The target is a MaoC-like domain-containing protein.

Target sequence: MKFNEFFVGQRFETDSIKVTKEKIMEFASEFDPQYMHLDEKKTQEGMFGGIIASGIQTLALTFKLWVEYGLYGEDVVAGTAMDNIRFIKPVYPDDELHVVVEVISLEDNRKNTGIVTVNLSTFNHTTQKVFEGNLSVIIKK

Starting binder sequence: SMLKEKIRKMLKEMENKEFESVSELMAMQKEISEYIKEAGSPELERRLTKVYKIKFKEVKAANQ

Folding the sequences together gives this model.
């Protein structure tokens, strides 16, 4: 996708990914070793009623799903920012996540490249939003 | 409405069309998106987004 092929309001929807308990605990043991992601007994007695995924894992899965959509071919130069990151609802074992992507701004102030900013909104299988964030990337013209 | 019925016809055309390039696909996406914004229809926006996903996969597979 070349920069000039994007337009503000353009939308995409990714495929879904299933978030397994095993992957939740594996991620948390390396990157977010808090009890709400690792201690099944304690979490069943707590506010969430079970293990939940790290918010950082949800961010990583959101980015992965968008990359796998396939618009970020060889025309992407670099990511510049992620902004306005919100962890909205818990992600539970066996939740299925997908991302709705919307182009929210186009910055055309260079000869050979532009900046595309998208909103990434992540939903579970019951259509509840669990994550939101903006991603800015430099793309060739 | 007559606008929504026009959009539904355009979406059916998009579903049945074989696109030769992603650029051609995105041009049709843009055209339909402009009508959907005028109509103010979240339902038709979701349908366009789902149709685009299917056709994008088809174009990518054909151009491998």
């Amino acid at each position: 996708m070349k920069f000039n092929e994007f337009f503000v309001g353009q939308r995409f929807e990714t495929d879904s990914i299933k978030v397994t308990k095993e992957k939740i605990m594996e991620f948390a043991s390396e990157f977010d070793p808090q009890y709400m992601h690792l201690d099944e007994k304690k979490t069943q007695e707590g506010m969430f009623g079970g293990i939940i995924a790290s918010g950082i894992q949800t961010l990583a899965l959101t980015f992965k799903l968008w990359v796998e959509y396939g618009l970020y071919g060889e025309d992407v130069v670099a990511g510049t920012a992620m902004d306005n990151i919100r962890f909205i609802k818990p992600v539970y074992p066996d939740d299925e996540l997908h991302v709705v992507v919307e182009v929210i701004s186009l910055e055309d102030n260079r000869k050979n490249t532009g900046i595309v900013t998208v909103n990434l909104s992540t939903f579970n299988h019951t259509t509840q939003k669990v994550f939101e964030g903006n991603l800015s990337v430099i793309i060739k013209k | 409405s007559m606008l929504k019925e026009k959009i539904r016809k355009m979406l059916k055309e998009m579903e049945n069309k074989e696109f030769e390039s992603v650029s051609e696909l995105m041009a049709m996406q843009k055209e339909i998106s402009e009508y959907i914004k005028e109509a103010g229809s979240p339902e038709l926006e979701r349908r366009l987004t789902k149709v685009y996903k299917i056709k994008f996969k088809e174009v990518k597979a054909a151009n491998q």

All structures and effects on binding described here are computed predictions, not measurements.

## Design 1: Ser33Asp and Phe56Trp

Engineered into the starting binder, Ser33Asp and Phe56Trp greatly loosen predicted binding. Originally, Ser33 in helix 2 lies against target Phe7, and Phe56 in helix 3 against target Tyr69, Gly70 and Leu71. The variant cannot be placed reliably on the target, and either the new charge or the larger ring could be responsible.

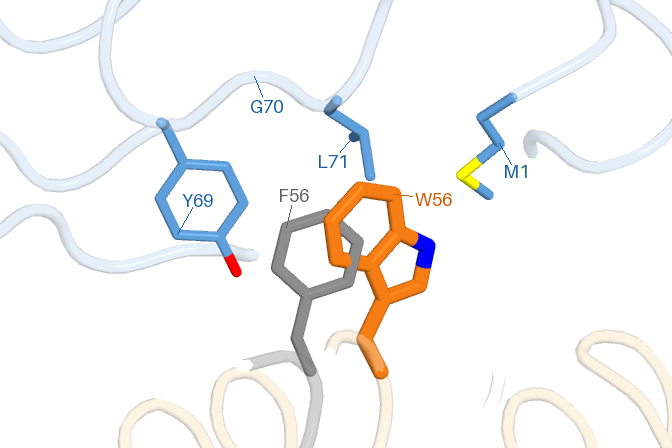
Phe56Trp, with the old side chain in gray, the new in orange, and target Met1, Tyr69, Gly70 and Leu71 in blue. The close-ups each come from a single predicted structure, whose polar contacts are dashed; the description keeps to bonds found in a majority of the models.

## Design 2: Met26Glu

The Met26Glu variant loses much of its predicted affinity. Met26, in helix 2, nestles against target Met1, Glu5 and Phe12, whereas glutamate yields no dependable complex. A carboxylate probably suits neither the two nonpolar neighbours nor the acidic one. The starting binder remains the running best.

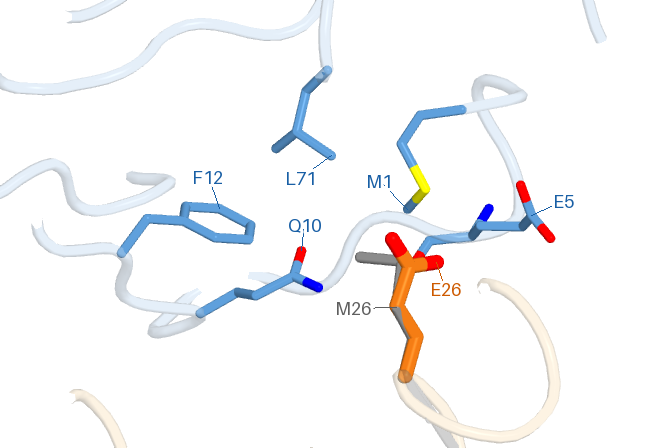
Met26Glu, superimposed on the earlier pose, with target Met1, Glu5 and Phe12.

## Design 3: Ser33Tyr and Pro42Glu

The variant with Ser33Tyr and Pro42Glu is modelled as a far stronger binder. Tyr33 keeps serine's contact with target Phe7 and also reaches Gly9. In helix 3, Glu42 forms a salt bridge with target Arg11, where proline had no lasting contact. Binder Lys53 also shifts its packing from target Tyr69 to Asp15. Broader packing and charge pairing may both help, and both substitutions are carried forward.

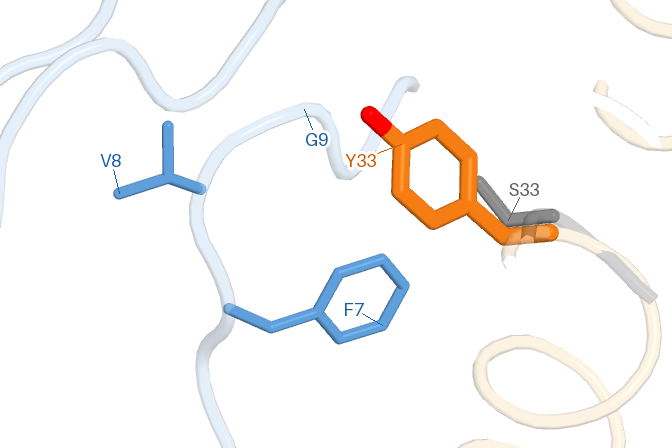
Ser33Tyr with target Phe7, Val8 and Gly9.

## Design 4: Lys50Leu and Lys60Ala

With Lys50Leu and Lys60Ala in helix 3, the binder is predicted to associate less readily than the running best. Lys50 pairs with target Glu13, and Lys60 grazes target Tyr69 and Gly70. Neither replacement holds a contact, and binder Gln29 stops packing against target Gln10. The cost cannot be assigned to either substitution, and both are dropped.

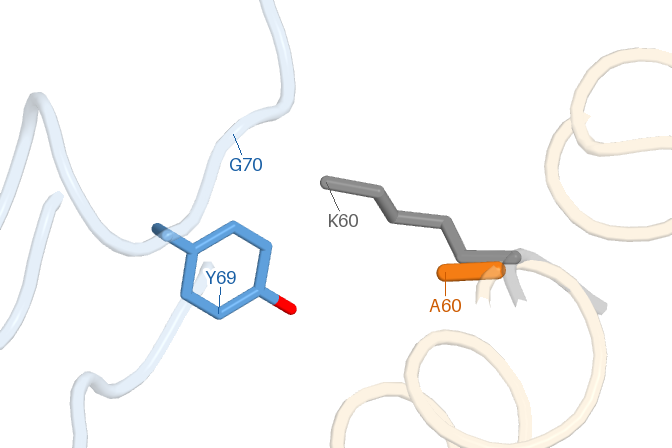
Lys60Ala with target Tyr69 and Gly70.

## Design 5: Thr49Asp

Adding Thr49Asp is expected to make binding far weaker. Thr49, in helix 3, rests across Arg11, Phe12 and Glu13 of a target strand, but the variant finds no convincing binding position. Aspartate lacks threonine's methyl group and would bring a charge close to target Phe12 and Glu13, a plausible reason for the loss. Threonine stays.

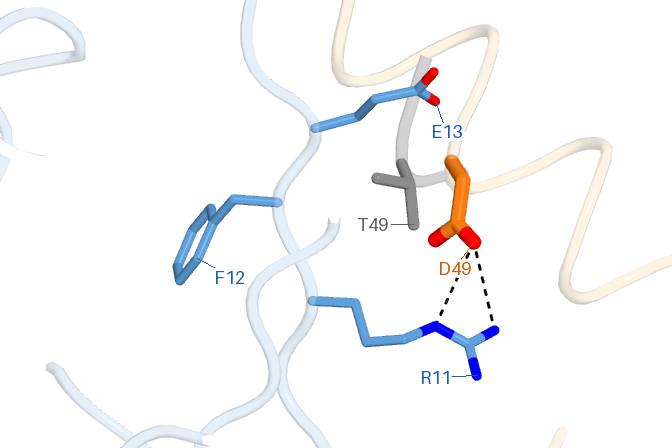
Thr49Asp with target Arg11, Phe12 and Glu13.

## Design 6: Glu45Asp

If Glu45Asp is introduced, predicted binding stays about the same. Glu45, in helix 3, both packs against target Arg11 and forms a salt bridge with it. The shorter aspartate keeps only the bridge, suggesting that the packing adds little. The running best is unchanged.

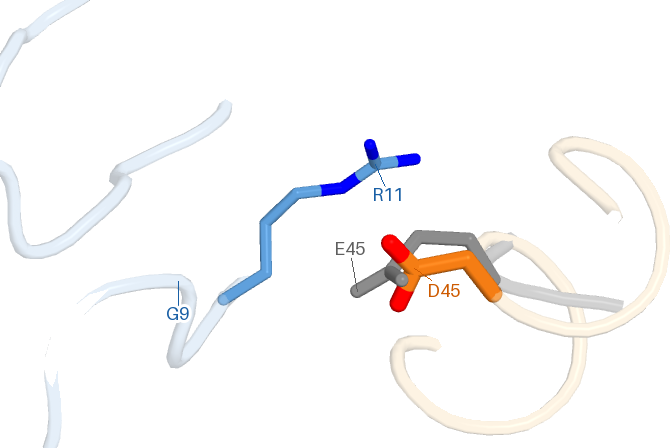
Glu45Asp with target Gly9 and Arg11.

## Design 7: Glu45Asn

Engineered into the running best, Glu45Asn tightens predicted binding. The neutral amide gives up the salt bridge and only brushes target Arg11, so the contacts do not explain the gain. Possibly a second acid is unhelpful when binder Glu42 already pairs with that arginine. Asn45 is carried forward.

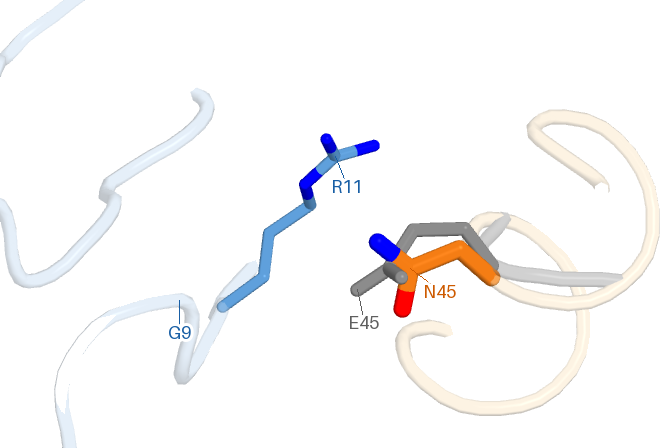
Glu45Asn with target Gly9 and Arg11.

## Design 8: Arg46Asp

The Arg46Asp variant roughly keeps its predicted affinity. Arg46, in helix 3, makes only glancing contact with target Arg11, while aspartate sits near the like charge of target Glu13. Any repulsion appears small, perhaps because water screens it at the interface edge. Arg46 is retained.

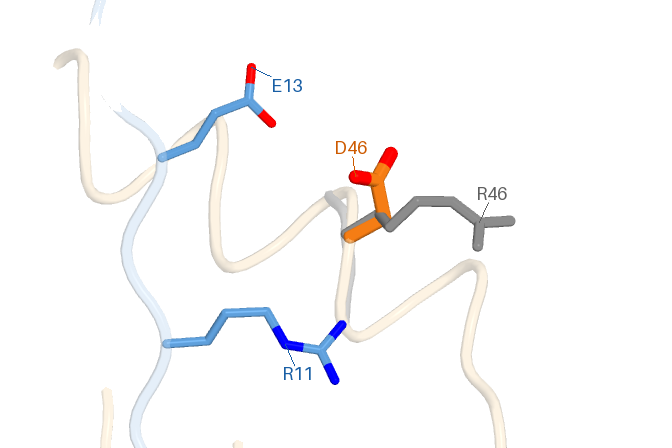
Arg46Asp with target Arg11 and Glu13.

## Design 9: Tyr33Phe

Modelled with the target, the Tyr33Phe variant seems no different as a binder. Both rings lie against target Phe7 and Gly9, which suggests that the hydroxyl contributes little. The running best keeps tyrosine.

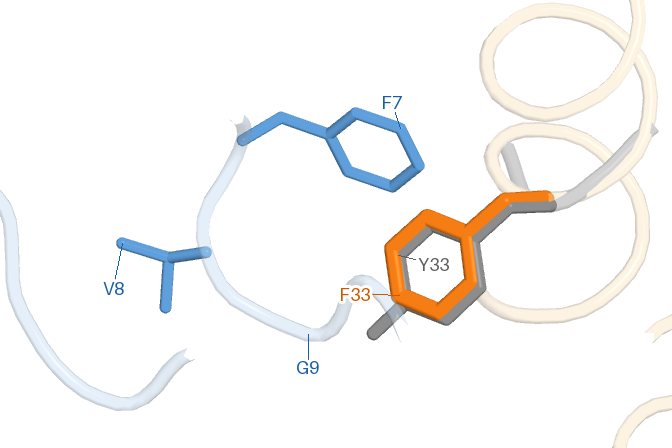
Tyr33Phe with target Phe7, Val8 and Gly9.

## Design 10: Tyr52Val

The Tyr52Val variant is predicted to associate more readily than the running best. Tyr52, in helix 3, touches target Phe12 and Tyr69, whereas valine touches only Phe12. Meanwhile, binder Met26 gains packing against target Phe12 and loses it against Glu5. The compact nonpolar side chain may let the helices settle better around that phenylalanine. Val52 is carried forward.

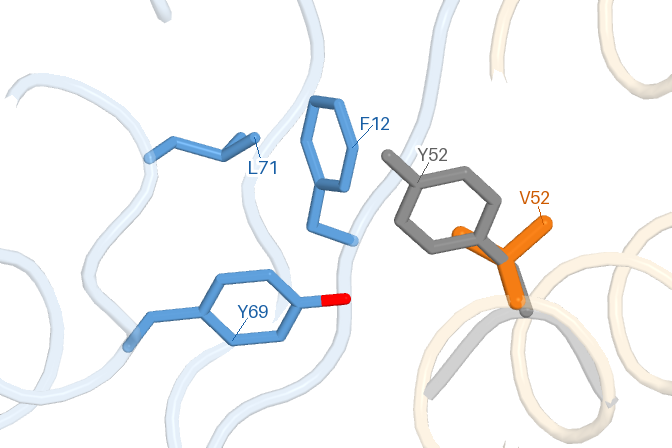
Tyr52Val with target Phe12, Tyr69 and Leu71.

## Design 11: Phe56Val and Lys60Ile

Adding Phe56Val and Lys60Ile is expected to leave binding much the same. Val56 retains target Tyr69 and Leu71 but loses Gly70, which Ile60 now packs against where lysine only skimmed it. Binder Val22 also reaches target Leu71. These changes may offset one another, and neither substitution is kept.

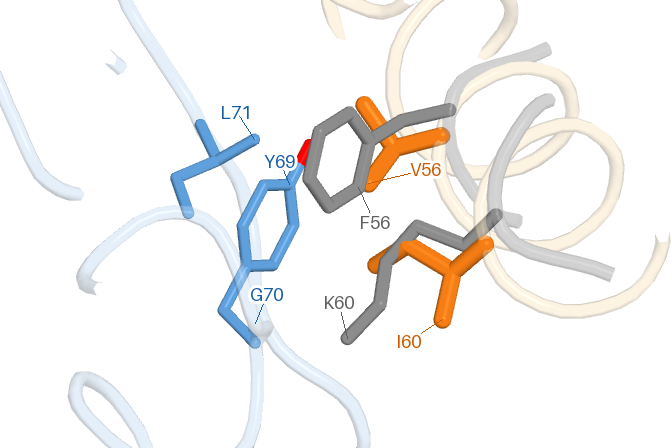
Phe56Val and Lys60Ile with target Tyr69, Gly70 and Leu71.

## Design 12: Lys50Arg

If Lys50Arg is introduced, computed binding hardly changes. Arginine preserves the positive charge but replaces lysine's salt bridge to target Glu13 with no persistent contact. That bridge therefore seems dispensable, and its loss alone is unlikely to explain design 4. Lys50 stays.

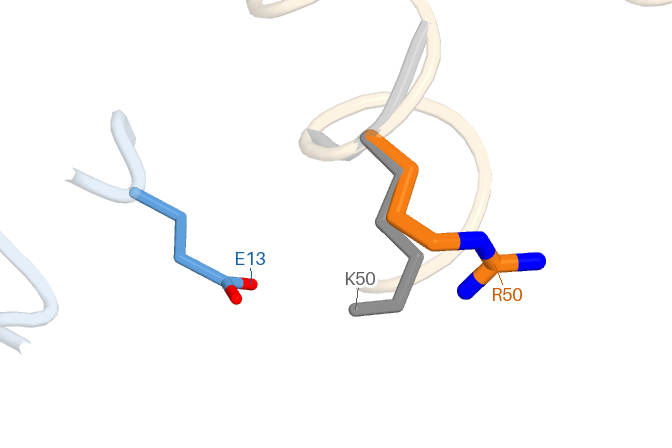
Lys50Arg with target Glu13.

## Design 13: Ser23Asp and Val52Ala

Built into the running best, Ser23Asp and Val52Ala sharply loosen predicted binding. In helix 2, Ser23 hydrogen-bonds to target Glu5, whereas aspartate presses a like charge against it. Ala52 loses valine's contact with target Phe12 and merely grazes Tyr69. Binder Val22 also leaves target Met1, although binder Lys53 gains packing against target Glu13. Repulsion, lost nonpolar contact or both could be responsible, and the pair is dropped.

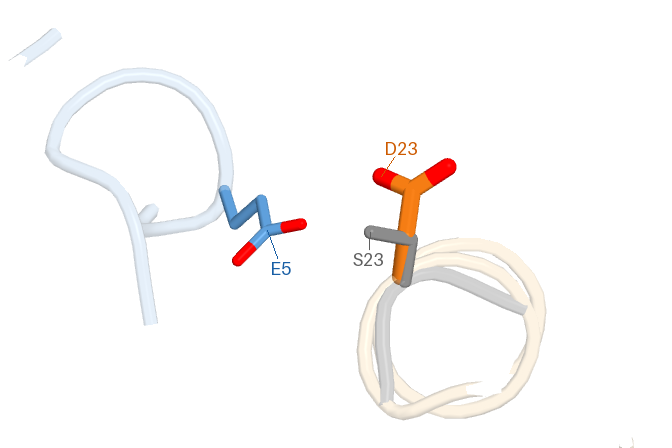
Ser23Asp with target Glu5.

## Design 14: Phe56Met

The Phe56Met variant holds about the same predicted affinity. Methionine maintains contact with target Tyr69 and Leu71 but not Gly70. Perhaps in compensation, binder Lys53 adds packing and a salt bridge with target Glu13, and binder Lys60 hydrogen-bonds to the backbone of target Tyr69. Phe56 is retained.

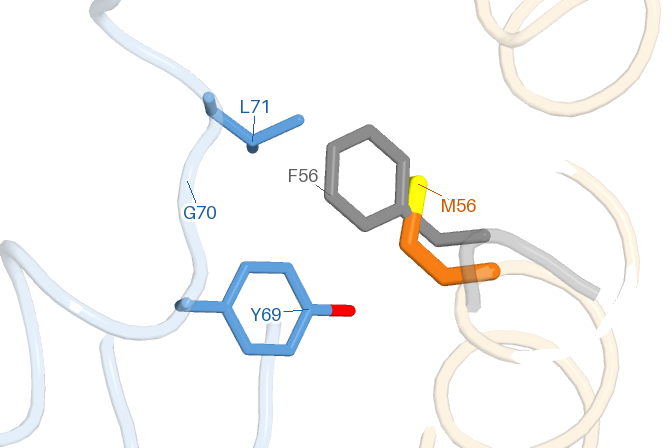
Phe56Met with target Tyr69, Gly70 and Leu71.

## Design 15: Tyr33Phe with Val52 present

The Tyr33Phe variant, now modelled with Val52 in place, again seems no different as a binder. Phenylalanine reproduces tyrosine's contacts with target Phe7 and Gly9, supporting the view that the ring suffices. Tyr33 stays.

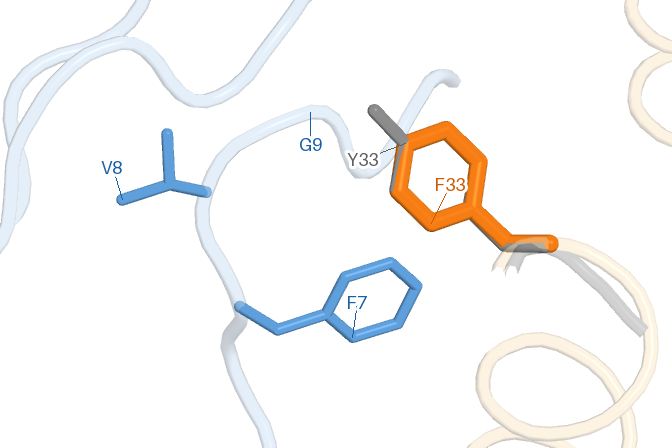
Tyr33Phe with target Phe7, Val8 and Gly9.

## Design 16: Met26Phe

The Met26Phe variant is predicted to associate about as readily as the running best. The ring keeps methionine's contacts with target Met1 and Phe12 and adds Leu71, while binder Val22 loses target Met1. Taken with design 2, this suggests that nonpolar character matters more here than exact shape. Met26 is retained.

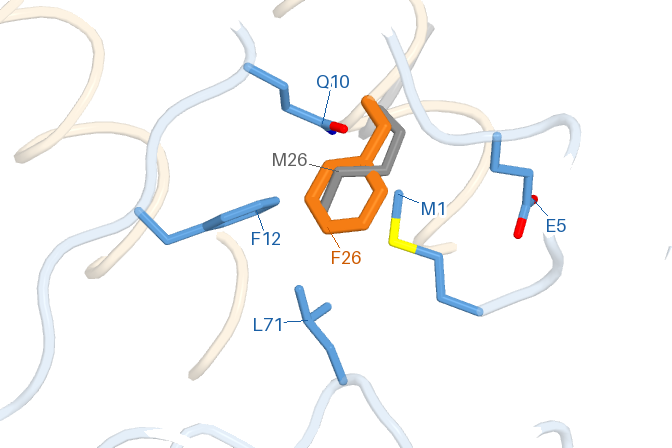
Met26Phe with target Met1, Phe12 and Leu71.

## What the target wants from a binder

The best overall is design 10, which carries Ser33Tyr, Pro42Glu, Glu45Asn and Tyr52Val. Its complex is modelled with confidence, and its predicted binding is far better than the starting binder's.

Final binder sequence: SMLKEKIRKMLKEMENKEFESVSELMAMQKEIYEYIKEAGSEELNRRLTKVVKIKFKEVKAANQ

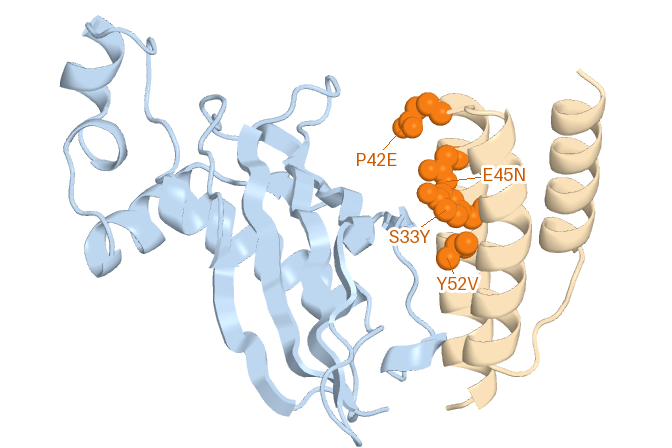
The final complex, with the target in pale blue, the binder in pale orange and the substituted side chains as orange spheres.

The predictions favor nonpolar packing around target Phe12, supplied by methionine or phenylalanine at binder position 26, threonine at 49 and valine rather than tyrosine at 52. They also favor an aromatic ring at 33 against target Phe7 together with glutamate at 42 opposite target Arg11, though these were introduced only as a pair. Position 45 does better with neutral asparagine than with either acid, and 56 accepts phenylalanine or methionine against target Tyr69 and Leu71.

Polar contacts complete the modelled interface: binder Ser23 meets target Glu5, binder Gln29 meets target Gln10, and binder Lys53 and Lys57 pair with target Asp15.

The predictions disfavor acids at binder positions 26 and 49. They also disfavor three combinations whose members were not tested separately: Asp33 with Trp56, Leu50 with Ala60, and Asp23 with Ala52.